# A helical minibinder against an Actinomycetes cytoplasmic protein

The surface covered by the binder combined a hydrophobic patch of strand and loop residues, a neighbouring loop rich in aromatic and polar side chains, and a flank bearing lysines and arginine. It belonged to a cytoplasmic protein from Actinomycetes, of which the sequence used may be a single domain. All structures and outcomes were computed rather than measured, with each change judged by how a structure prediction model rated the interface.

Target sequence: MDTSVQDRAAARTQKLPGAELTHPFGEDWGVWKVCGKVFMLQTQITGEPLVILKSAPMEARALKQAHESITPGYHMNKKHWISLTPGGDMDPRLVDDLVTESYLLVVEKLPRSERPVDPDTFGQPTNGEAK

Starting binder, 67 residues: GLTLLQQEERFLRFLQREFKEDIEYYERVLAESDDEEDKAKTAEVIEETIEFPAENVEILARNLAQQ

A model of the two together, with the target as the first chain:
Amino acid sequence: MDTSVQDRAAARTQKLPGAELTHPFGEDWGVWKVCGKVFMLQTQITGEPLVILKSAPMEARALKQAHESITPGYHMNKKHWISLTPGGDMDPRLVDDLVTESYLLVVEKLPRSERPVDPDTFGQPTNGEAK
Amino acid sequence: GLTLLQQEERFLRFLQREFKEDIEYYERVLAESDDEEDKAKTAEVIEETIEFPAENVEILARNLAQQ
Repeated sequence: MDTSVQDRAAARTQKLPGAELTHPFGEDWGVWKVCGKVFMLQTQITGEPLVILKSAPMEARALKQAHESITPGYHMNKKHWISLTPGGDMDPRLVDDLVTESYLLVVEKLPRSERPVDPDTFGQPTNGEAK
Repeated sequence: GLTLLQQEERFLRFLQREFKEDIEYYERVLAESDDEEDKAKTAEVIEETIEFPAENVEILARNLAQQ
């Protein structure tokens, strides 16, 4: 029913250099990778649309405390992954930021020669727009 | 369509494969890199962020026993 968070996250991800979508479980499931590494997943196994993202441990803790719609990453390391569900507390700009942060967390762990962007400068306003 | 158990098993096996491939990738980076900064960061990635939770192993084992 409410696919707003999944749709927003997918729209952001399509703007990320080197991001590739795969469907290992059919069209209703999406797995996004950068340089072969997963940074975002979509699943409905719980009966609700989920977006699963990587997050820094301190930020993940704060996000889960502040948002009822953010929970520990489904079947993932709970310190490093969060799940987003639809809810009134899920501001579209927050979703955009969390997707970008997950992508950058994965990119910064790649060897320097394989990074599609510089994680220290990516996301700076370059056209006079906020991110 | 697929049952909940079948969907869960497929997802967990996918995650298990991805974590194994990630570990193998970073182990190759560690073995082949001449860049000491990349090697130190890679060792941290292997130890801190790549894991397959033990609860997932139990779920997969239980599903096999029910076949």

Helix 1 of the binder laid Phe11 and Phe14 on the hydrophobic patch and paired Glu18 and Asp22 with target Lys33 and Lys37. Helix 2 ran from target Arg112 to the loop carrying target His75. Each design was built on the running best, initially this starting sequence. Substitutions always refer to the binder, and target residues are identified as such.

## The hydrophobic patch and the target's His75 loop

The first design was Leu15Ser + Tyr25Arg + Glu51Asp. Leu15 had rested against target His75 and Met76, Tyr25 had lain on target Lys37 and Pro111 while hydrogen bonding to target Glu114, and Glu51 had hydrogen bonded to target Asn77. The design underperformed in silico, and the binder could not be placed reliably. Loss of nonpolar surface at positions 15 and 25 was a plausible cause, though the substitutions could not be separated.

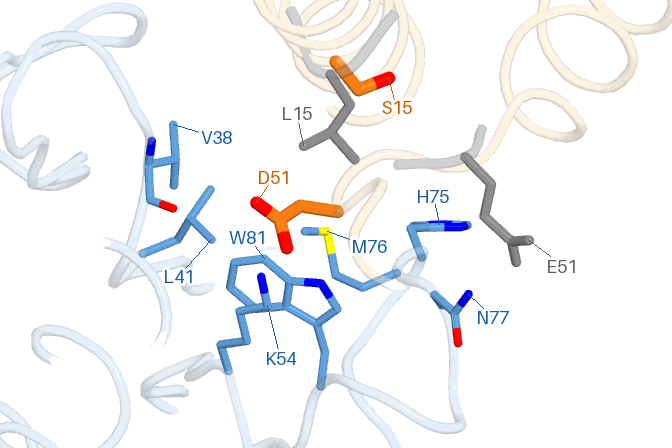
Glu51Asp and Leu15Ser are overlaid on the earlier pose, with old side chains gray, new ones orange and target residues, including His75, Met76 and Asn77, blue. These views use one predicted model apiece and draw its polar contacts as dashes; the text counts only contacts that most of the models share.

Phe14Asn replaced a ring that had sat on target Pro24, Phe25 and Val31. The predicted effect was strongly negative, leaving no dependable binding geometry. A small polar amide probably could not cover this greasy surface, and burying it would cost its hydrogen bonds to water.

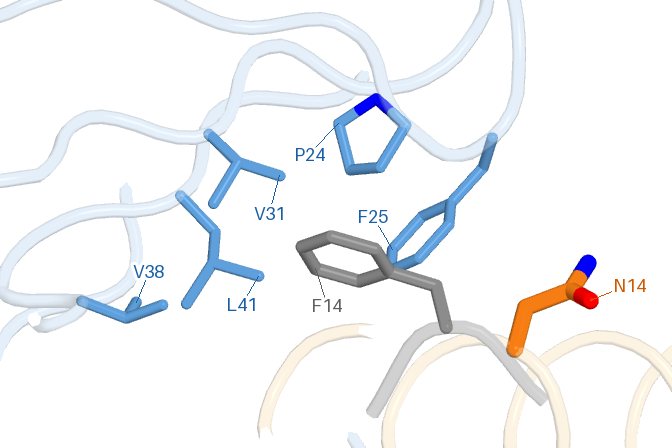
Phe14Asn is shown with target Pro24, Phe25, Val31, Val38 and Leu41.

Arg10Pro + Asp34Glu + Thr49Asn + Asn56Ser altered both helices and a loop. Arg10 had grazed target Phe25, Asp34 had had no lasting partner, Thr49 had leaned on target His80, and Asn56 had hydrogen bonded to the side chain and backbone of target His75. The design came out about level in the prediction and was not kept. Pro10 settled on target Phe25, while Asn49 and Ser56 made no stable contact. The old contacts at 49 and 56 thus seemed dispensable, although new packing along helix 1 may have offset their loss.

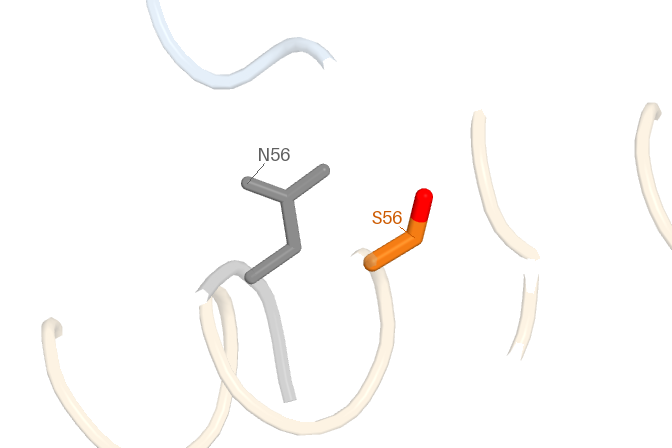
Asn56Ser is shown with the old binder overlaid on the new pose and no target residue near enough to draw.

## Helix 1, from the hydrophobic patch to the charged flank

Tyr25Trp enlarged the ring that had touched target Lys37 and Pro111 and hydrogen bonded to target Glu114. The modelled interaction was essentially unchanged, so tyrosine stayed. Trp25 lacked the hydrogen bond but spread over target Cys35, Lys37, Leu110, Pro111 and Glu114, suggesting that broader packing could stand in for the polar link.

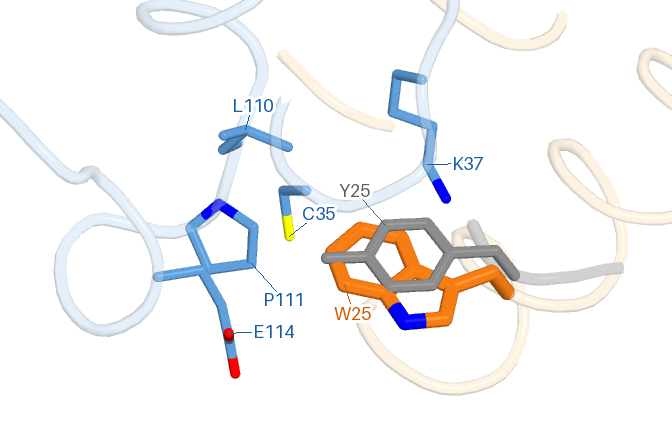
Tyr25Trp is shown with target Cys35, Lys37, Leu110, Pro111 and Glu114.

The next design was Gln7Ile + Phe11Gln + Phe14Leu + Asp38Lys. Phe11 had nestled among target Phe25, Trp29, Leu41, Tyr74 and His75, next to Phe14 on the patch, while Gln7 had touched target Ile45 and Asp38 target Pro111. This combination was predicted to impair binding severely, and its placement was uncertain. Removing both aromatic rings was the likeliest reason, although a new lysine near the basic flank could have contributed.

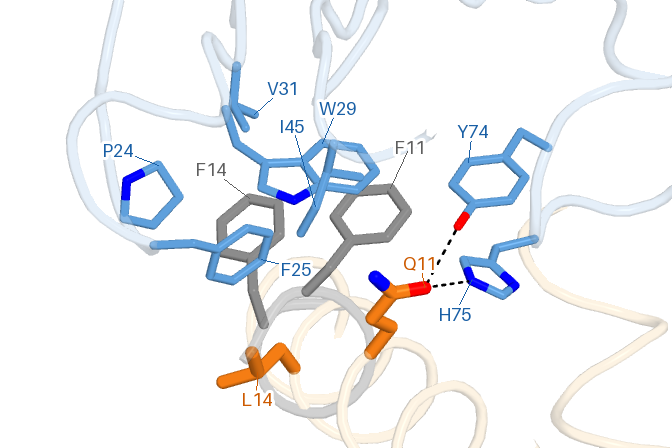
Phe11Gln and Phe14Leu are shown with target residues including Phe25, Trp29, Val31 and His75.

Leu12Phe + Leu15Asn + Tyr25Gln + Asp38Glu changed both leucines lying against target His75, along with the tyrosine and aspartate that had met target Pro111. It came out behind in the prediction, with no trustworthy arrangement of the complex. As in the first design, positions 15 and 25 had turned more polar together, which hinted that at least one needed its hydrophobic bulk.

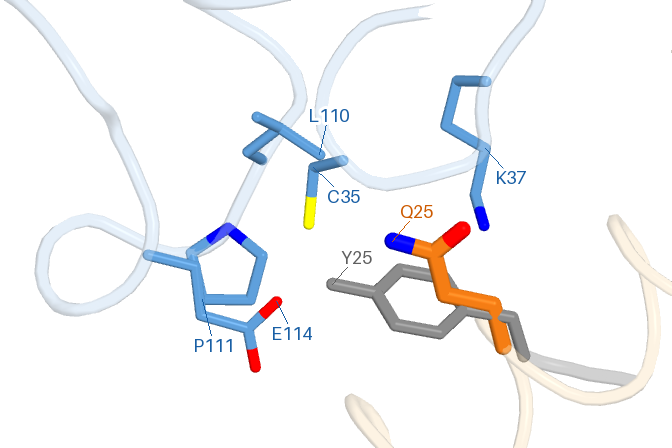
Tyr25Gln is overlaid on the earlier pose beside target residues including Lys37, Pro111 and Glu114.

In Leu12Phe + Tyr26Glu + Glu37Asp, the outgoing Leu12 had touched target His75, Tyr26 had lain along target Lys37, and Glu37 had formed a salt bridge with target Arg112. The modelled interaction became much weaker, and new contacts could not be assigned. Glutamate might seem a natural partner for lysine, but a ring can cover the lysine's hydrocarbon stem, and that packing may have mattered more. The other substitutions remained possible causes.

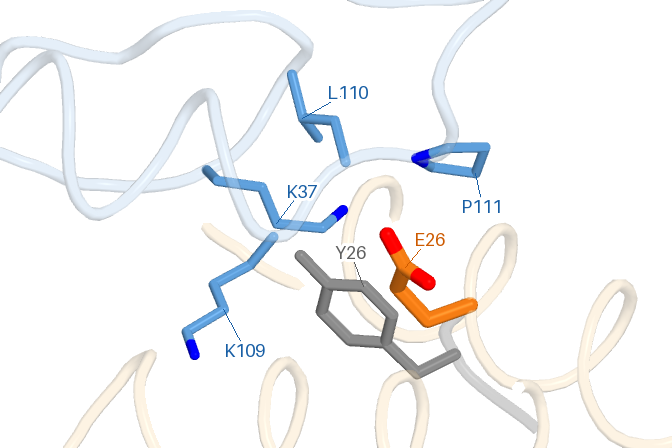
Tyr26Glu is overlaid on the earlier pose beside target Lys37, Lys109, Leu110 and Pro111.

Asp22Leu + Tyr26Phe + Asn56Asp + Ile59Val involved two sites. Asp22 had made a salt bridge to target Lys37, which Tyr26 also touched, while Asn56 had hydrogen bonded to target His75 and Ile59 had brushed it. The design underperformed by a wide margin in silico and found no well-defined position. Since serine had been tolerated at 56, the broken salt bridge looked a likelier cause than the lost asparagine, though an added charge at 56 or either remaining change could also have hurt.

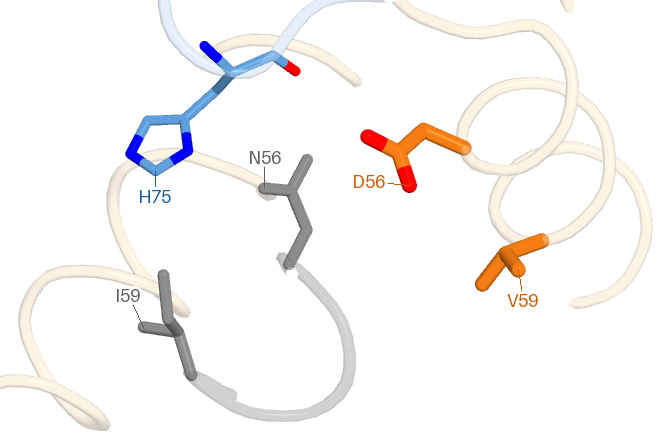
Asn56Asp and Ile59Val are overlaid on the earlier pose next to target His75.

## Helix 2 near the target's Trp81

Phe52Glu replaced a ring that had made no lasting contact with the target. The predicted effect was positive, and this design became the running best. Glu52 lay against target His80 and Trp81 and hydrogen bonded to the latter. A carboxylate can accept a hydrogen bond from the indole NH, so the substitution probably gave an idle position a useful partner. Contacts also changed along helix 1: Gln7 gained a hydrogen bond to target Asp28 and Arg10 one to the backbone of target Phe25, while Phe11 and Leu12 lost their packing against target His75.

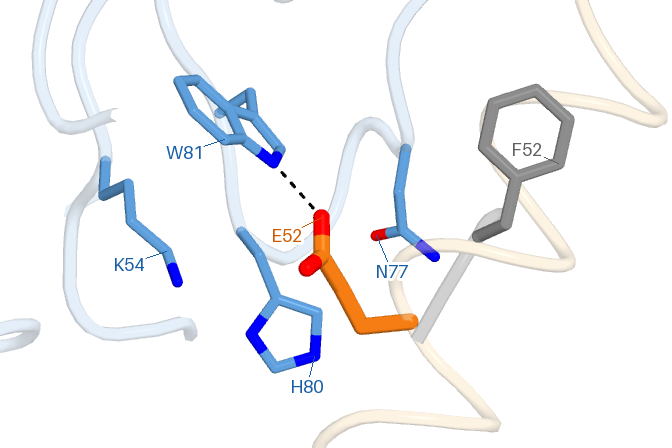
Phe52Glu is shown with target Lys54, Asn77, His80 and Trp81, with the old binder overlaid on the new pose.

## The nonpolar contacts and their borders

Leu4Met + Leu15Glu + Glu21Gln + Glu48Asp followed. Leu4 had rested on target Ile45 and Leu15 on target Met76, whereas Glu21 and Glu48 had only skimmed target Lys37 and Lys109, respectively. The prediction put it behind the running best. Met4 and Glu15 made only glancing contacts, and Gln21 and Asp48 held none. Looser packing was a reasonable explanation, in keeping with the earlier designs that made position 15 polar.

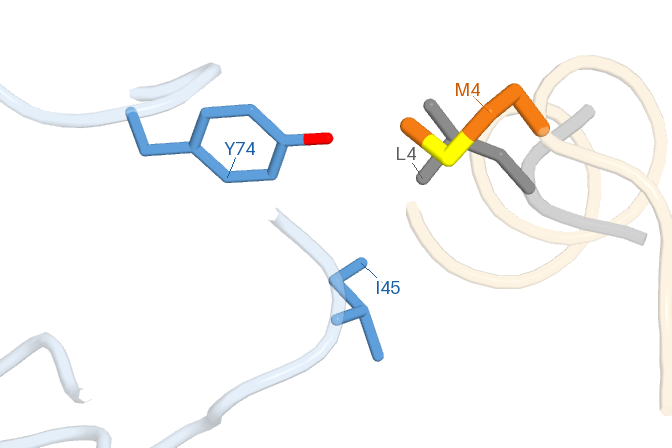
Leu4Met is shown with target Ile45 and Tyr74.

Phe14Trp enlarged the ring that by then covered target Pro24, Phe25, Val31 and Val38. Its predicted effect was neutral, and the running best was retained. Trp14 kept those partners and reached target Leu41. Phe11 and Leu12 returned to target His75, but the recent hydrogen bonds from Gln7 and Arg10 disappeared, so gains and losses may have cancelled.

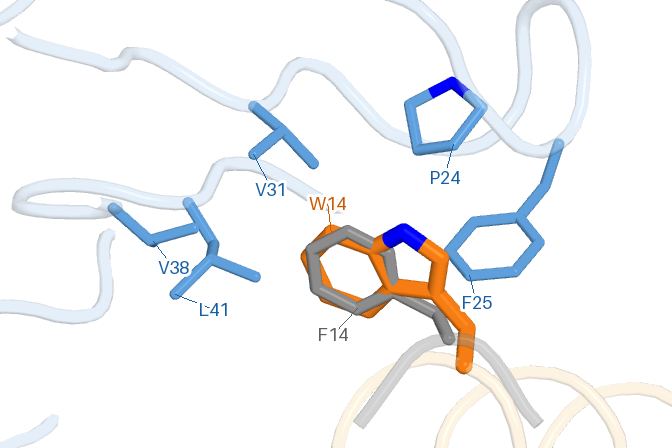
Phe14Trp is shown with target Pro24, Phe25, Val31, Val38 and Leu41.

Arg10Met + Tyr25Leu removed the arginine bonded to the backbone of target Phe25 and the tyrosine spanning target Lys37, Pro111 and Glu114. The pair came out far behind in the prediction, without a credible bound position. Proline had been tolerated at 10, albeit before that hydrogen bond appeared, so suspicion leaned toward position 25. Leucine offered neither tyrosine's hydroxyl nor tryptophan's broad face.

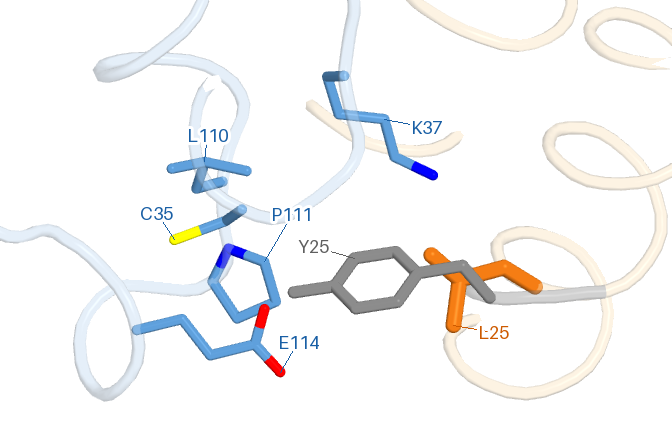
Tyr25Leu is shown with target residues including Lys37, Pro111 and Glu114.

In Gln7Met + Phe14Trp + Val45Thr + Ile59Met, the outgoing Gln7 had contacted target Asp28 and Ile45, Phe14 the hydrophobic patch, Val45 target Lys109, and Ile59 target His75. The modelled interaction became much stronger, and all four substitutions were carried forward. Met7 kept only target Ile45, Trp14 again added target Leu41, Thr45 stayed on target Lys109, and Met59 extended across target His75 and Met76. Glu8, Phe11 and Leu12 also gained packing against that loop. Because Phe14Trp alone had been neutral, the gain apparently required at least one of its companions, perhaps the long, flexible Met59.

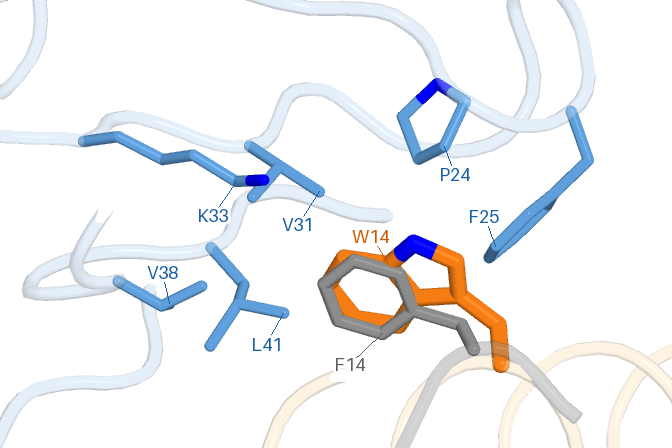
Phe14Trp is shown with target residues including Phe25, Val31, Lys33 and Leu41.

## Polar contacts and the interface margins

Leu4Trp + Glu18Ala + Tyr26Met replaced the leucine on target Ile45, the glutamate paired with target Lys33, and the tyrosine lying on target Lys37 and Lys109. Binding was predicted to be greatly impaired, and the geometry was too uncertain to interpret. The missing salt bridge, the missing ring or the extra bulk at position 4 could each have been responsible.

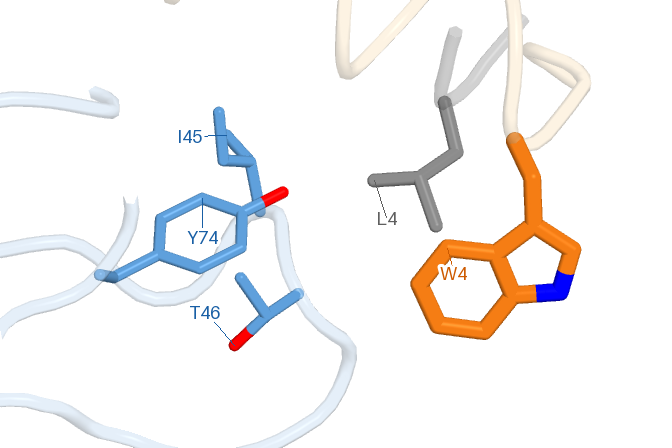
Leu4Trp is shown with target Ile45, Thr46 and Tyr74.

Ile50Lys + Glu55Asp changed an isoleucine with no regular target partner and a glutamate hydrogen bonded to target Asn77. The predicted effect was negative. Lys50 remained unengaged and Asp55 scarcely reached target Asn77, probably because it was one methylene shorter. Farther away, Glu37 lost target Arg112 and Asp38 lost target Pro111, suggesting that one of the substitutions had disturbed the seating of helix 2.

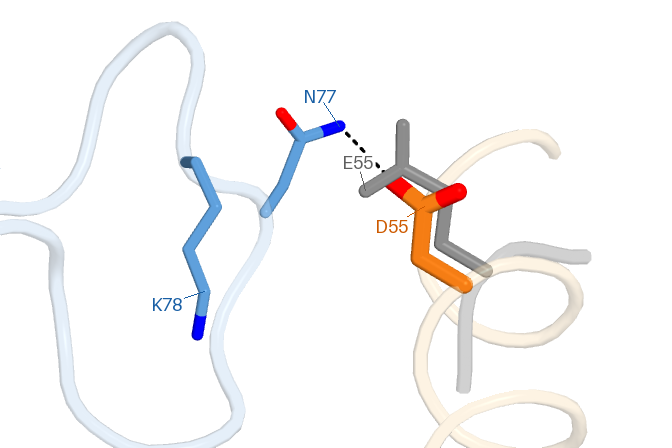
Glu55Asp is shown with target Asn77 and Lys78.

Phe19Tyr + Glu58Ala concerned residues that had not consistently touched the target. The design outperformed the running best in silico and replaced it. Tyr19 just grazed target Met76 and Ala58 had no stable partner, so the contacts did little to explain the gain.

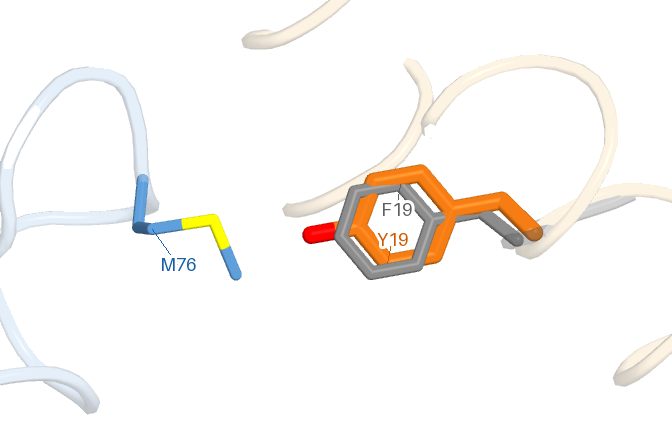
Phe19Tyr is shown with target Met76.

Glu21Ala + Glu32Ala + Pro53His also changed residues without persistent target contacts. It was predicted to improve binding and was adopted. None of the new side chains engaged the target, and some contacts were lost, including Tyr25 with target Pro111 and the salt bridge from Asp35 to target Arg112. The contacts therefore offered no explanation. Alanine favors helices and proline tends to disrupt them, so a steadier binder fold was one possibility.

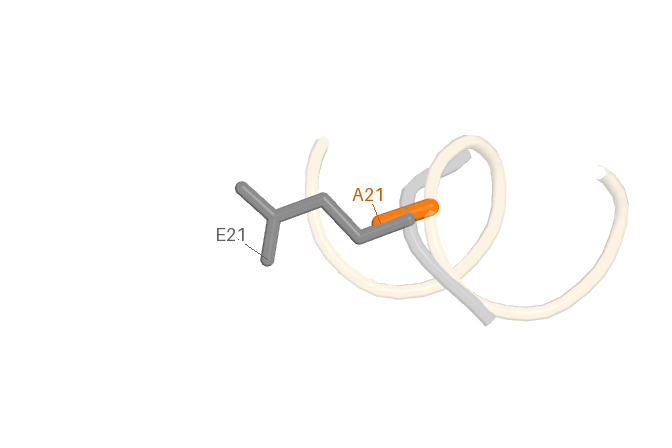
Glu21Ala is shown with no target residue near enough to draw.

## The interface as a whole

The best design overall carried Gln7Met + Phe14Trp + Phe19Tyr + Glu21Ala + Glu32Ala + Val45Thr + Phe52Glu + Pro53His + Glu58Ala + Ile59Met. It came out far ahead of the starting binder in the prediction, with a confidently modelled interface.

Final binder: GLTLLQMEERFLRWLQREYKADIEYYERVLAASDDEEDKAKTAETIEETIEEHAENVAMLARNLAQQ

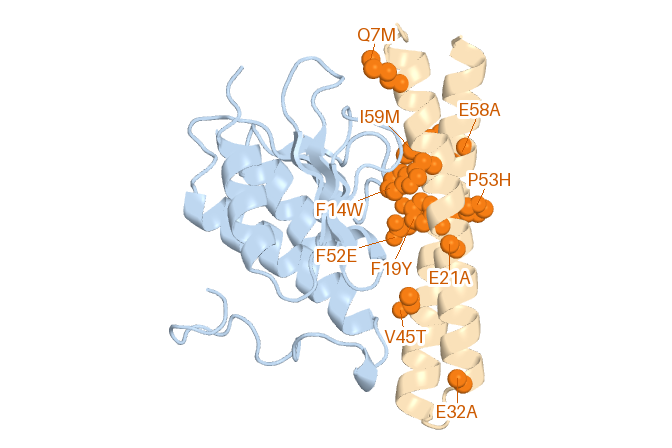
The whole complex is shown with the target pale blue, the binder pale orange and side chains that differ from the start as orange spheres.

The predictions favored large aromatic side chains on the patch around target Phe25 and Leu41. The evidence was clearest at binder position 14, where phenylalanine and tryptophan both served and asparagine did not. Grouped substitutions suggested, less firmly, keeping phenylalanine at 11, leucine at 15 and methionine at 59 against the target's His75 loop, with nonpolar residues at 4 and 7 on target Ile45. Along target Lys37, the favored residues were tyrosine or tryptophan at 25 and tyrosine at 26.

Around this packing, the predictions favored acidic side chains able to reach a partner. Glu52 at target Trp81 was supported by a single substitution, while Glu18 at target Lys33, Asp22 at target Lys37 and Glu55 at target Asn77 were supported only by combined changes. The predictions argued against making the hydrophobic positions polar, removing the rings at 25 and 26, and deleting or shortening those acids.